Engineer: The target is a type II toxin-antitoxin system RelE/ParE family toxin from Chloroflexota.

Target sequence: MYELRFLDAALDDLKRLDKGVARRVISRLDWLSVNFELLTPESLTGVLSDFYKFRVGDYRVIYQTLPEERIIIVHAIGHRRDIYRNG

Starting minibinder: SLKALLRNKAREIVKAGHGEEEAKNYIHEVMNGGAGDQDVGGGADDEDDELADTKLILRATKKNIKMNQHTPVLPSYLMMKAAREQIIAQMEAQ

A model of the two together, with the target as the first chain:
Amino acid sequence: MYELRFLDAALDDLKRLDKGVARRVISRLDWLSVNFELLTPESLTGVLSDFYKFRVGDYRVIYQTLPEERIIIVHAIGHRRDIYRNG
Amino acid sequence: SLKALLRNKAREIVKAGHGEEEAKNYIHEVMNGGAGDQDVGGGADDEDDELADTKLILRATKKNIKMNQHTPVLPSYLMMKAAREQIIAQMEAQ
């Protein structure tokens, strides 16, 4: 299984969520980390193809991996509609 | 070996932020608290939106720099510039 690590911005994102939402996001990320080797992750296209996205309802988690270390590095967590607010 | 050095450096760089212990403590607090799960939205159909995903990582990168988390796992300056140009091109195509 993979180990989860949060960059400072991602931890701040998590803390800004309502705790019930954060609980669901954490539960889904734990599932991702346990099952990651069985999955085909969804990458971003273009110049950011080293980054992956994980969907939790209307929320998106952007992450990278260190496959040899078996680490998932969470870069960002955001609501898909809120992203356009600052366009 | 060089690969071993890069792996060790990558692990140290992830630890350079507020890092692992603060995240573990917060996760433990949230998961063991009295709050129940909350609806996260979403229906059966989720539309992909590469523009929104790109904006999300760009904002997160700026935020990490503002919070003094400087680590090689962040997109480089050149990747940031190219990603902004990609956003502009996608907006013009829409």

Analyst: All structures and binding outcomes here are predicted rather than measured.

Engineer: Should I expect Met31Leu + Leu51Pro in the binder to leave binding intact, or change it?

Analyst: Change it, with predicted binding far worse. Met31 packs against target Arg23 and Ile26, while Leu51 only grazes target Tyr84. The variant has no reliable pose. Proline may disturb helix 3, but the mutations aren't separated. The starting design remains the incumbent, the base for each variant until something beats it.

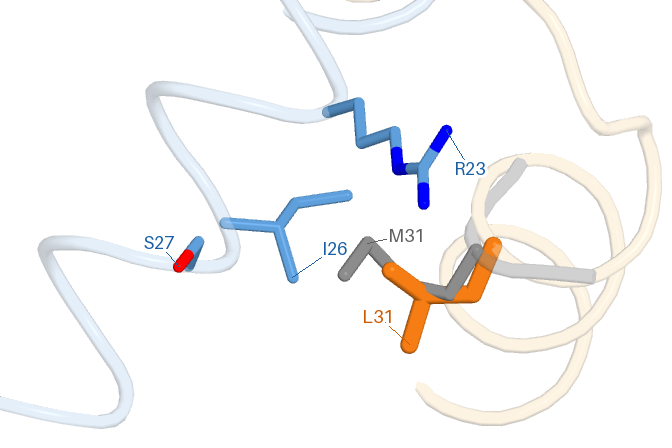
Met31Leu beside target Arg23, Ile26 and Ser27, with the old side chain gray, the new orange and target residues blue. Only one of the repeated predictions is pictured each time, with dashes for its possible hydrogen bonds; some don't hold up in repeat predictions, and the text doesn't count them.

Engineer: Does Asp48Asn + Val73Gln improve binding?

Analyst: No, it's predicted to be roughly neutral, so neither is kept. Loop residue 48 loses salt bridges to target Lys53 and Arg55 but escapes target Glu42's like charge. Gln73 gives up packing on target Leu7 and Ile73. New contacts elsewhere may compensate.

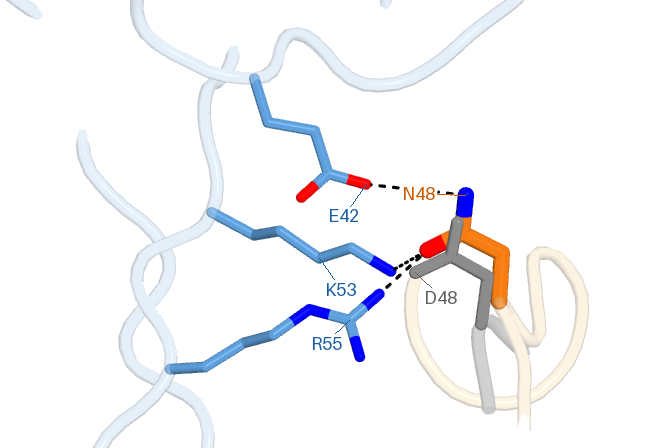
Asp48Asn beside target Glu42, Lys53 and Arg55.

Engineer: Will Arg11Asn + Glu47Lys let the binder engage more strongly?

Analyst: No, far less strongly in the prediction, with no dependable placement. Arg11 in helix 1 brushes target Glu69, and loop residue Glu47 brushes target Arg60 and Arg80. Both mutations may spoil charge complementarity.

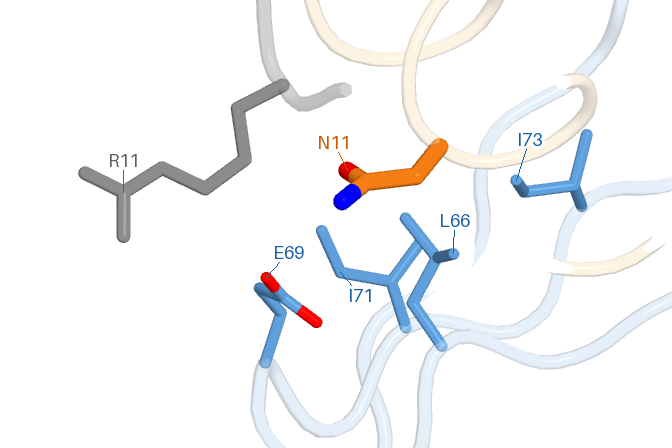
Arg11Asn overlaid on the earlier pose, near target Leu66 and Glu69.

Engineer: Should I expect Asp48Gln + Asp49Phe + Ala52Leu to change binding?

Analyst: Yes, expect it to be far worse. Asp48 pairs with target Lys53 and Arg55, Asp49 hydrogen-bonds to target Tyr84, and Ala52 packs against that ring. No convincing complex emerges, perhaps because larger side chains crowd this patch.

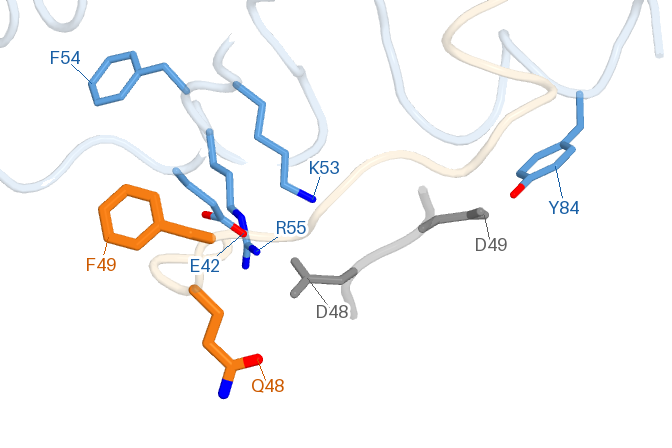
Asp48Gln + Asp49Phe overlaid on the earlier pose, near target Lys53, Arg55 and Tyr84.

Engineer: Does Leu56Gln + Ile57Pro improve binding?

Analyst: No, predicted binding is far worse, with no trustworthy pose. These helix 3 residues cover a largely hydrophobic surface including target Phe51, Ile62 and Ile83. Glutamine probably suits it poorly, and proline may break the helix.

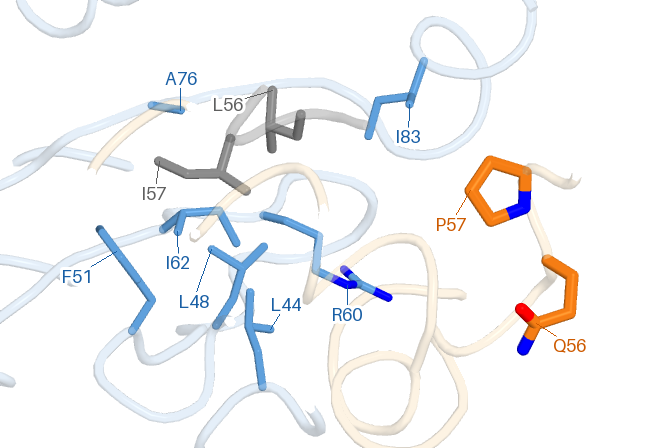
Leu56Gln + Ile57Pro overlaid on the earlier pose, near target Phe51, Ile62 and Ile83.

Engineer: Will Glu29Phe + Leu51Phe strengthen engagement?

Analyst: No, modelled engagement is much weaker, and the placement is uncertain. Phenylalanine cannot keep Glu29's salt bridge from helix 2 to target Lys19. Leu51's marginal contact says little about its share.

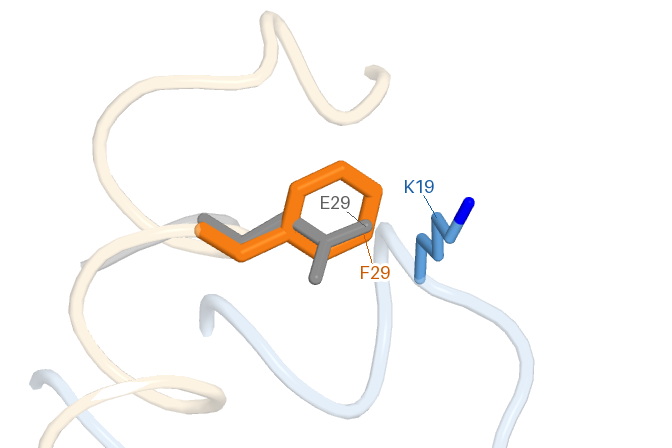
Glu29Phe beside target Lys19.

Engineer: Should Arg7Asn + Gly17Tyr leave binding intact?

Analyst: No, predicted binding falls sharply, leaving no reliable pose. Neither Arg7 in helix 1 nor Gly17 in the following loop steadily touches the target, so contacts don't explain this.

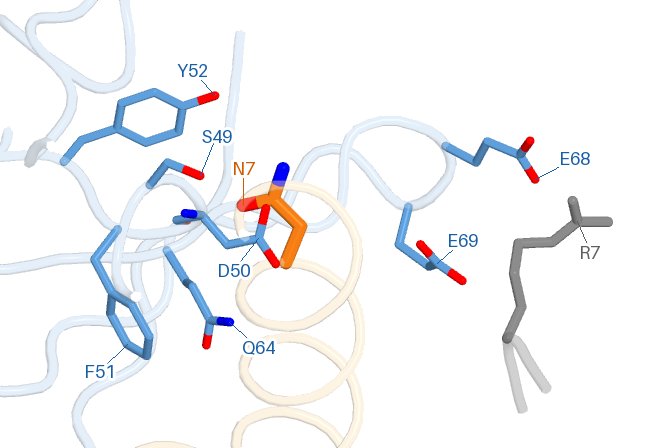
Arg7Asn overlaid on the earlier pose, near target Asp50 and Gln64.

Engineer: Does Tyr26Glu + Glu50Tyr + Gln86Tyr improve binding?

Analyst: No, computed binding is far worse, with the complex unresolved. Tyr26 in helix 2 rests against target Leu14 and Lys15, Glu50 hydrogen-bonds to target Thr45, and Gln86 skims that target loop. Losing either the aromatic packing or the hydrogen bond could matter.

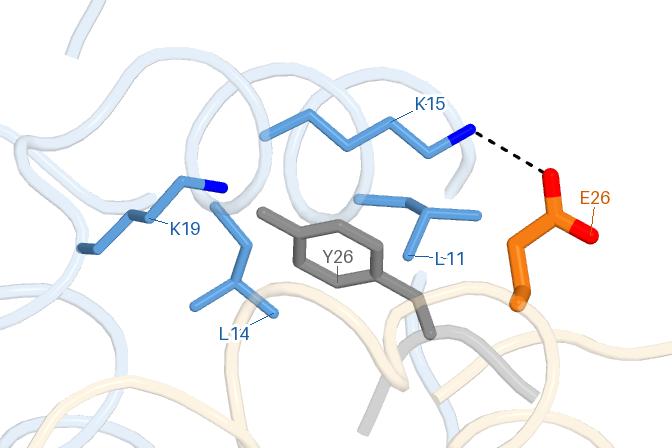
Tyr26Glu beside target Leu14 and Lys15.

Engineer: Will Glu20Gly + Gly41Asp + Gln86Glu make the binder hold more strongly?

Analyst: No, less strongly, as modelled. Gly20 loses the salt bridge to target Arg5 and may loosen helix 2. Asp41 gains a backbone hydrogen bond with target Asp58, and Glu86 bonds to target Val47's backbone, apparently without offsetting the losses.

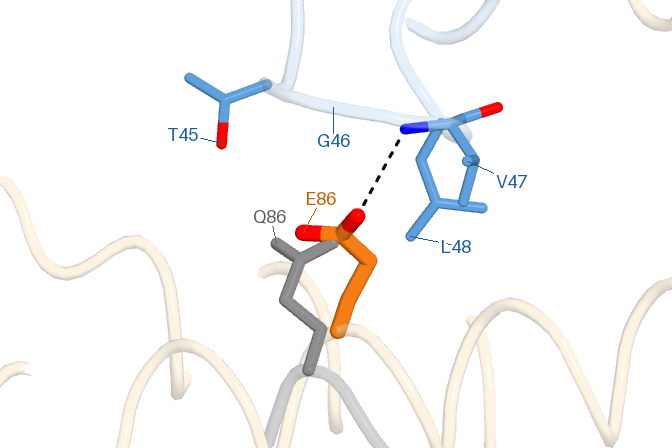
Gln86Glu beside target Val47 and Leu48.

Engineer: Should I expect Tyr26Val + Asp53Gln to change binding?

Analyst: Yes, expect a large loss, with no credible pose. Valine probably cannot match tyrosine's reach toward target Leu14 and Lys15, and glutamine removes the helix 3 charge that pairs with target Lys53. Neither effect is isolated.

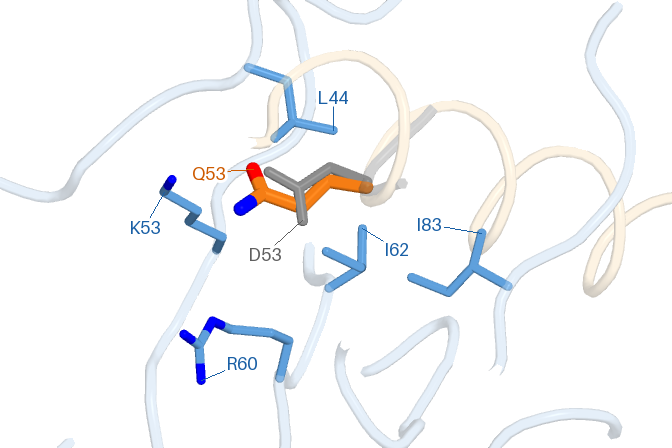
Asp53Gln beside target Leu44 and Lys53.

Engineer: Does Gly42Ile + Asp53Phe improve binding?

Analyst: No, it's roughly neutral in the prediction, and the incumbent stays. Phe53 trades the salt bridge for broader packing, adding target Phe54, Arg55, Arg60 and Ile62. The backbone hydrogen bond to target Asp58 shifts from binder position 42 to Gly43. A charge at binder position 53 therefore seems replaceable.

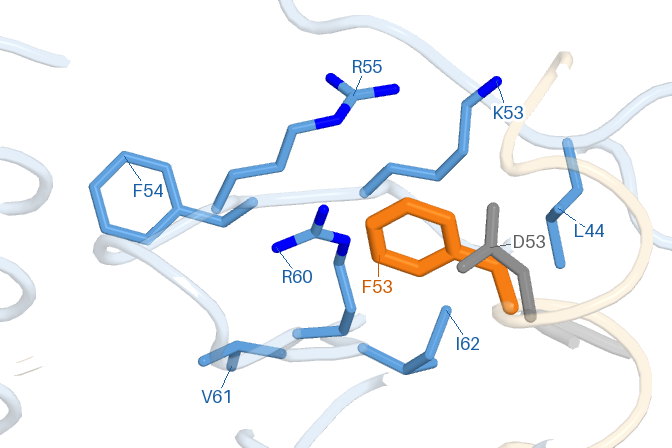
Asp53Phe among target Lys53, Phe54, Arg60 and Ile62.

Engineer: Will Arg7Lys + Glu20Asp + Leu56Ile let the binder engage more strongly?

Analyst: Yes, more strongly by prediction, and this variant becomes the incumbent. Lys7 gains a salt bridge to target Asp50, Asp20 keeps the one to target Arg5 without sitting close to target Glu3, and Ile56 packs less widely than leucine. Better charge matching is a plausible cause, though no mutation earns individual credit.

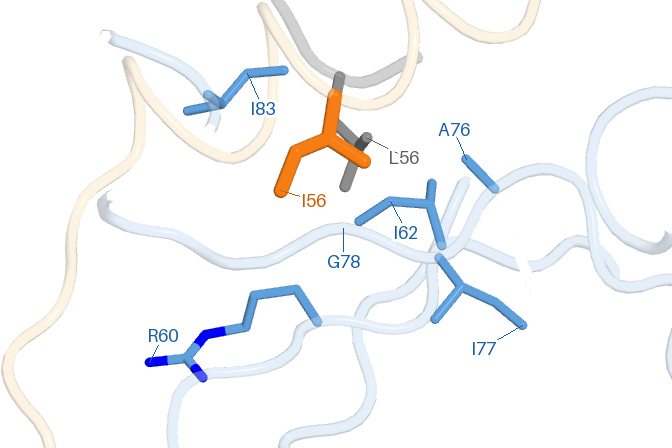
Leu56Ile beside target Arg60, Gly78 and Ile83.

Engineer: Should Tyr26Ile + Gly36Leu + Ala52Tyr leave this incumbent's binding intact?

Analyst: No, modelled binding is far worse, without a dependable pose. Here Tyr26 packs against target Leu11, Leu14 and Lys15 and hydrogen-bonds to target Lys19, which isoleucine is unlikely to reproduce. Bulk at Gly36, near target Gly20, or Ala52, against target Tyr84, may also clash.

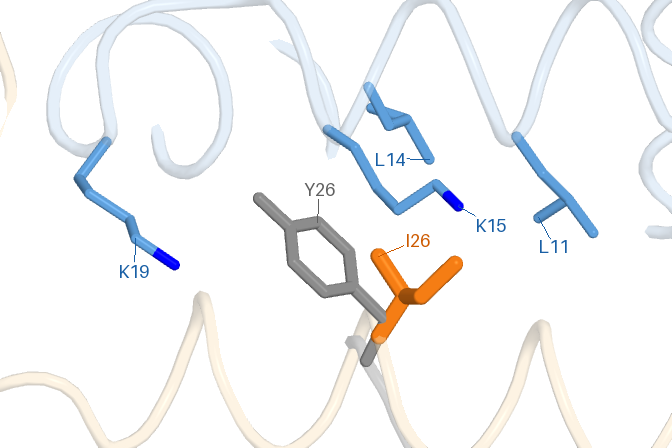
Tyr26Ile beside target Leu11, Leu14, Lys15 and Lys19.

Engineer: Does His18Arg + Met67Ile + Gln86Glu improve binding?

Analyst: No, predicted binding is much worse, and the binder's position is unclear. His18 grazes target Asp8, Met67 packs against it, and Gln86 hydrogen-bonds to the backbone of target Thr45 and Val47. Glutamate's side chain cannot donate hydrogen bonds, but it reaches Val47 in an earlier variant, so the cause stays open.

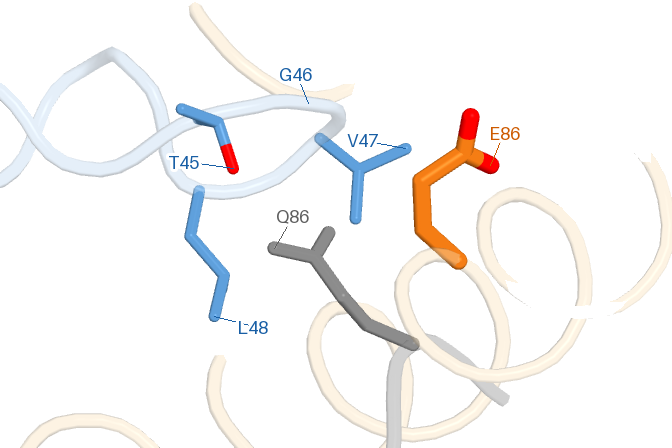
Gln86Glu overlaid on the earlier pose, near target Thr45 and Val47.

Engineer: Will Asp49Asn + Ile56Trp strengthen engagement?

Analyst: No, computed engagement weakens. Trp56 adds packing on target Ile62, Ala76 and Ile77, but Asn49 loses its hydrogen bond and packing with target Tyr84. That loop loss may outweigh the added contact.

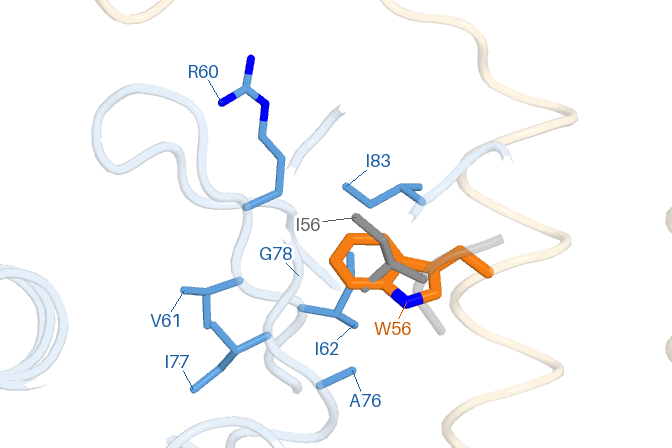
Ile56Trp beside target Ile62, Ala76 and Ile77.

Engineer: Should I expect Asp46Leu + Leu51Phe + Asn64Gln to change binding?

Analyst: Yes, expect far worse binding, with no convincing pose. Leucine cannot keep Asp46's salt bridges to target Arg55 and Arg60. Phe51 may crowd target Tyr84, and the longer Gln64 may miss the hydrogen bond to target Ala9's backbone.

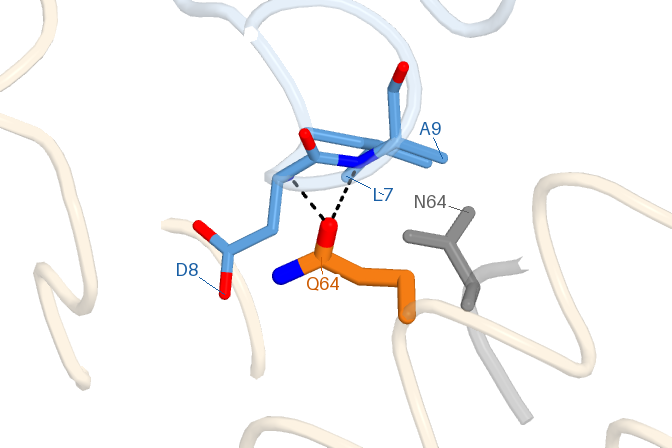
Asn64Gln beside target Leu7, Asp8 and Ala9.

Engineer: Does Ile56Trp + Arg84Phe improve binding?

Analyst: Yes, predicted binding improves greatly, making this the incumbent. Trp56 keeps isoleucine's contacts and adds target Ile62, Ala76 and Ile77. In helix 4, Phe84 packs against target Leu48 and Phe51, where arginine has no steady contact. Both rings plausibly bury hydrophobic surface. Since Trp56 also appears in a losing variant, its partner mutation seems to matter.

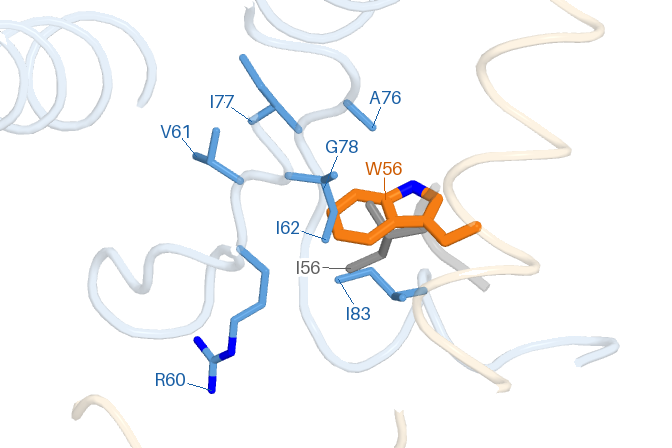
Ile56Trp among target Arg60, Ile62, Gly78 and Ile83.

Engineer: Will Ile57Met + Ala60Ser + Lys63Arg let the binder engage more strongly?

Analyst: No, far less strongly in the prediction. Met57 leaves target Phe51 for target Leu44 and Lys53, while Ser60, like alanine, makes only glancing contact. Arg63 loses the salt bridge to target Asp12 and approaches target Arg85, possibly adding repulsion.

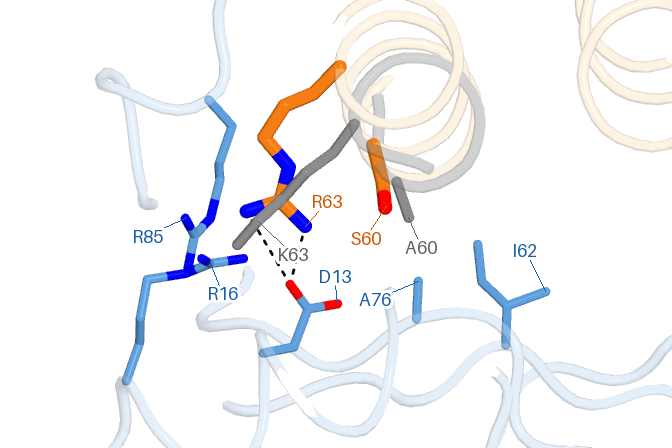
Lys63Arg + Ala60Ser near target Asp13, Ala76 and Arg85, with the old binder overlaid on the new pose.

Engineer: Which design is best overall?

Analyst: The incumbent, carrying Arg7Lys + Glu20Asp + Leu56Trp + Arg84Phe. It has a confidently modelled interface and far better predicted binding than the start.

Final sequence: SLKALLKNKAREIVKAGHGDEEAKNYIHEVMNGGAGDQDVGGGADDEDDELADTKWILRATKKNIKMNQHTPVLPSYLMMKAAFEQIIAQMEAQ

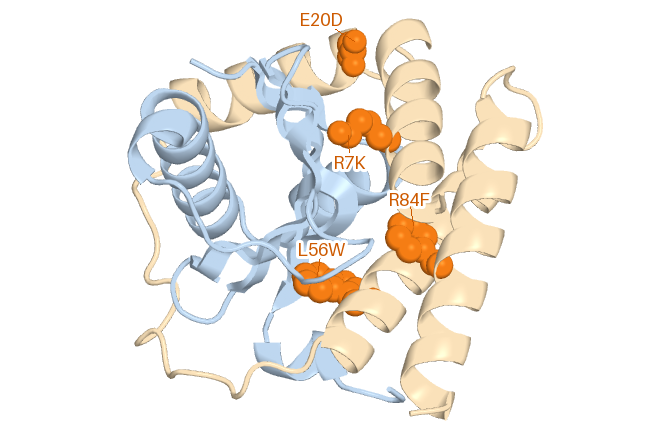
The final complex, with the target pale blue, the binder pale orange and side chains differing from the start as orange spheres.

Engineer: What does this target want from a binder?

Analyst: The predictions favor broad hydrophobic coverage: binder Trp56 and Ile57 around target Ile62, Phe84 against target Leu48 and Phe51, and Tyr26 against target Leu11 and Leu14.

Around that, they favor matched charges: binder Lys7 with target Asp50, Asp20 with target Arg5, Glu29 with target Lys19, Asp46 with target Arg60, and Lys63 with target Asp12 and Asp13. Binder Asn64 supplies hydrogen bonds to the target's backbone, while binder positions 48, 53 and 73 tolerate some change.

They disfavor variants that put proline in helix 3, replace Tyr26, or enlarge binder positions 51 and 52. Every variant combines mutations, so these single-position preferences remain inferences.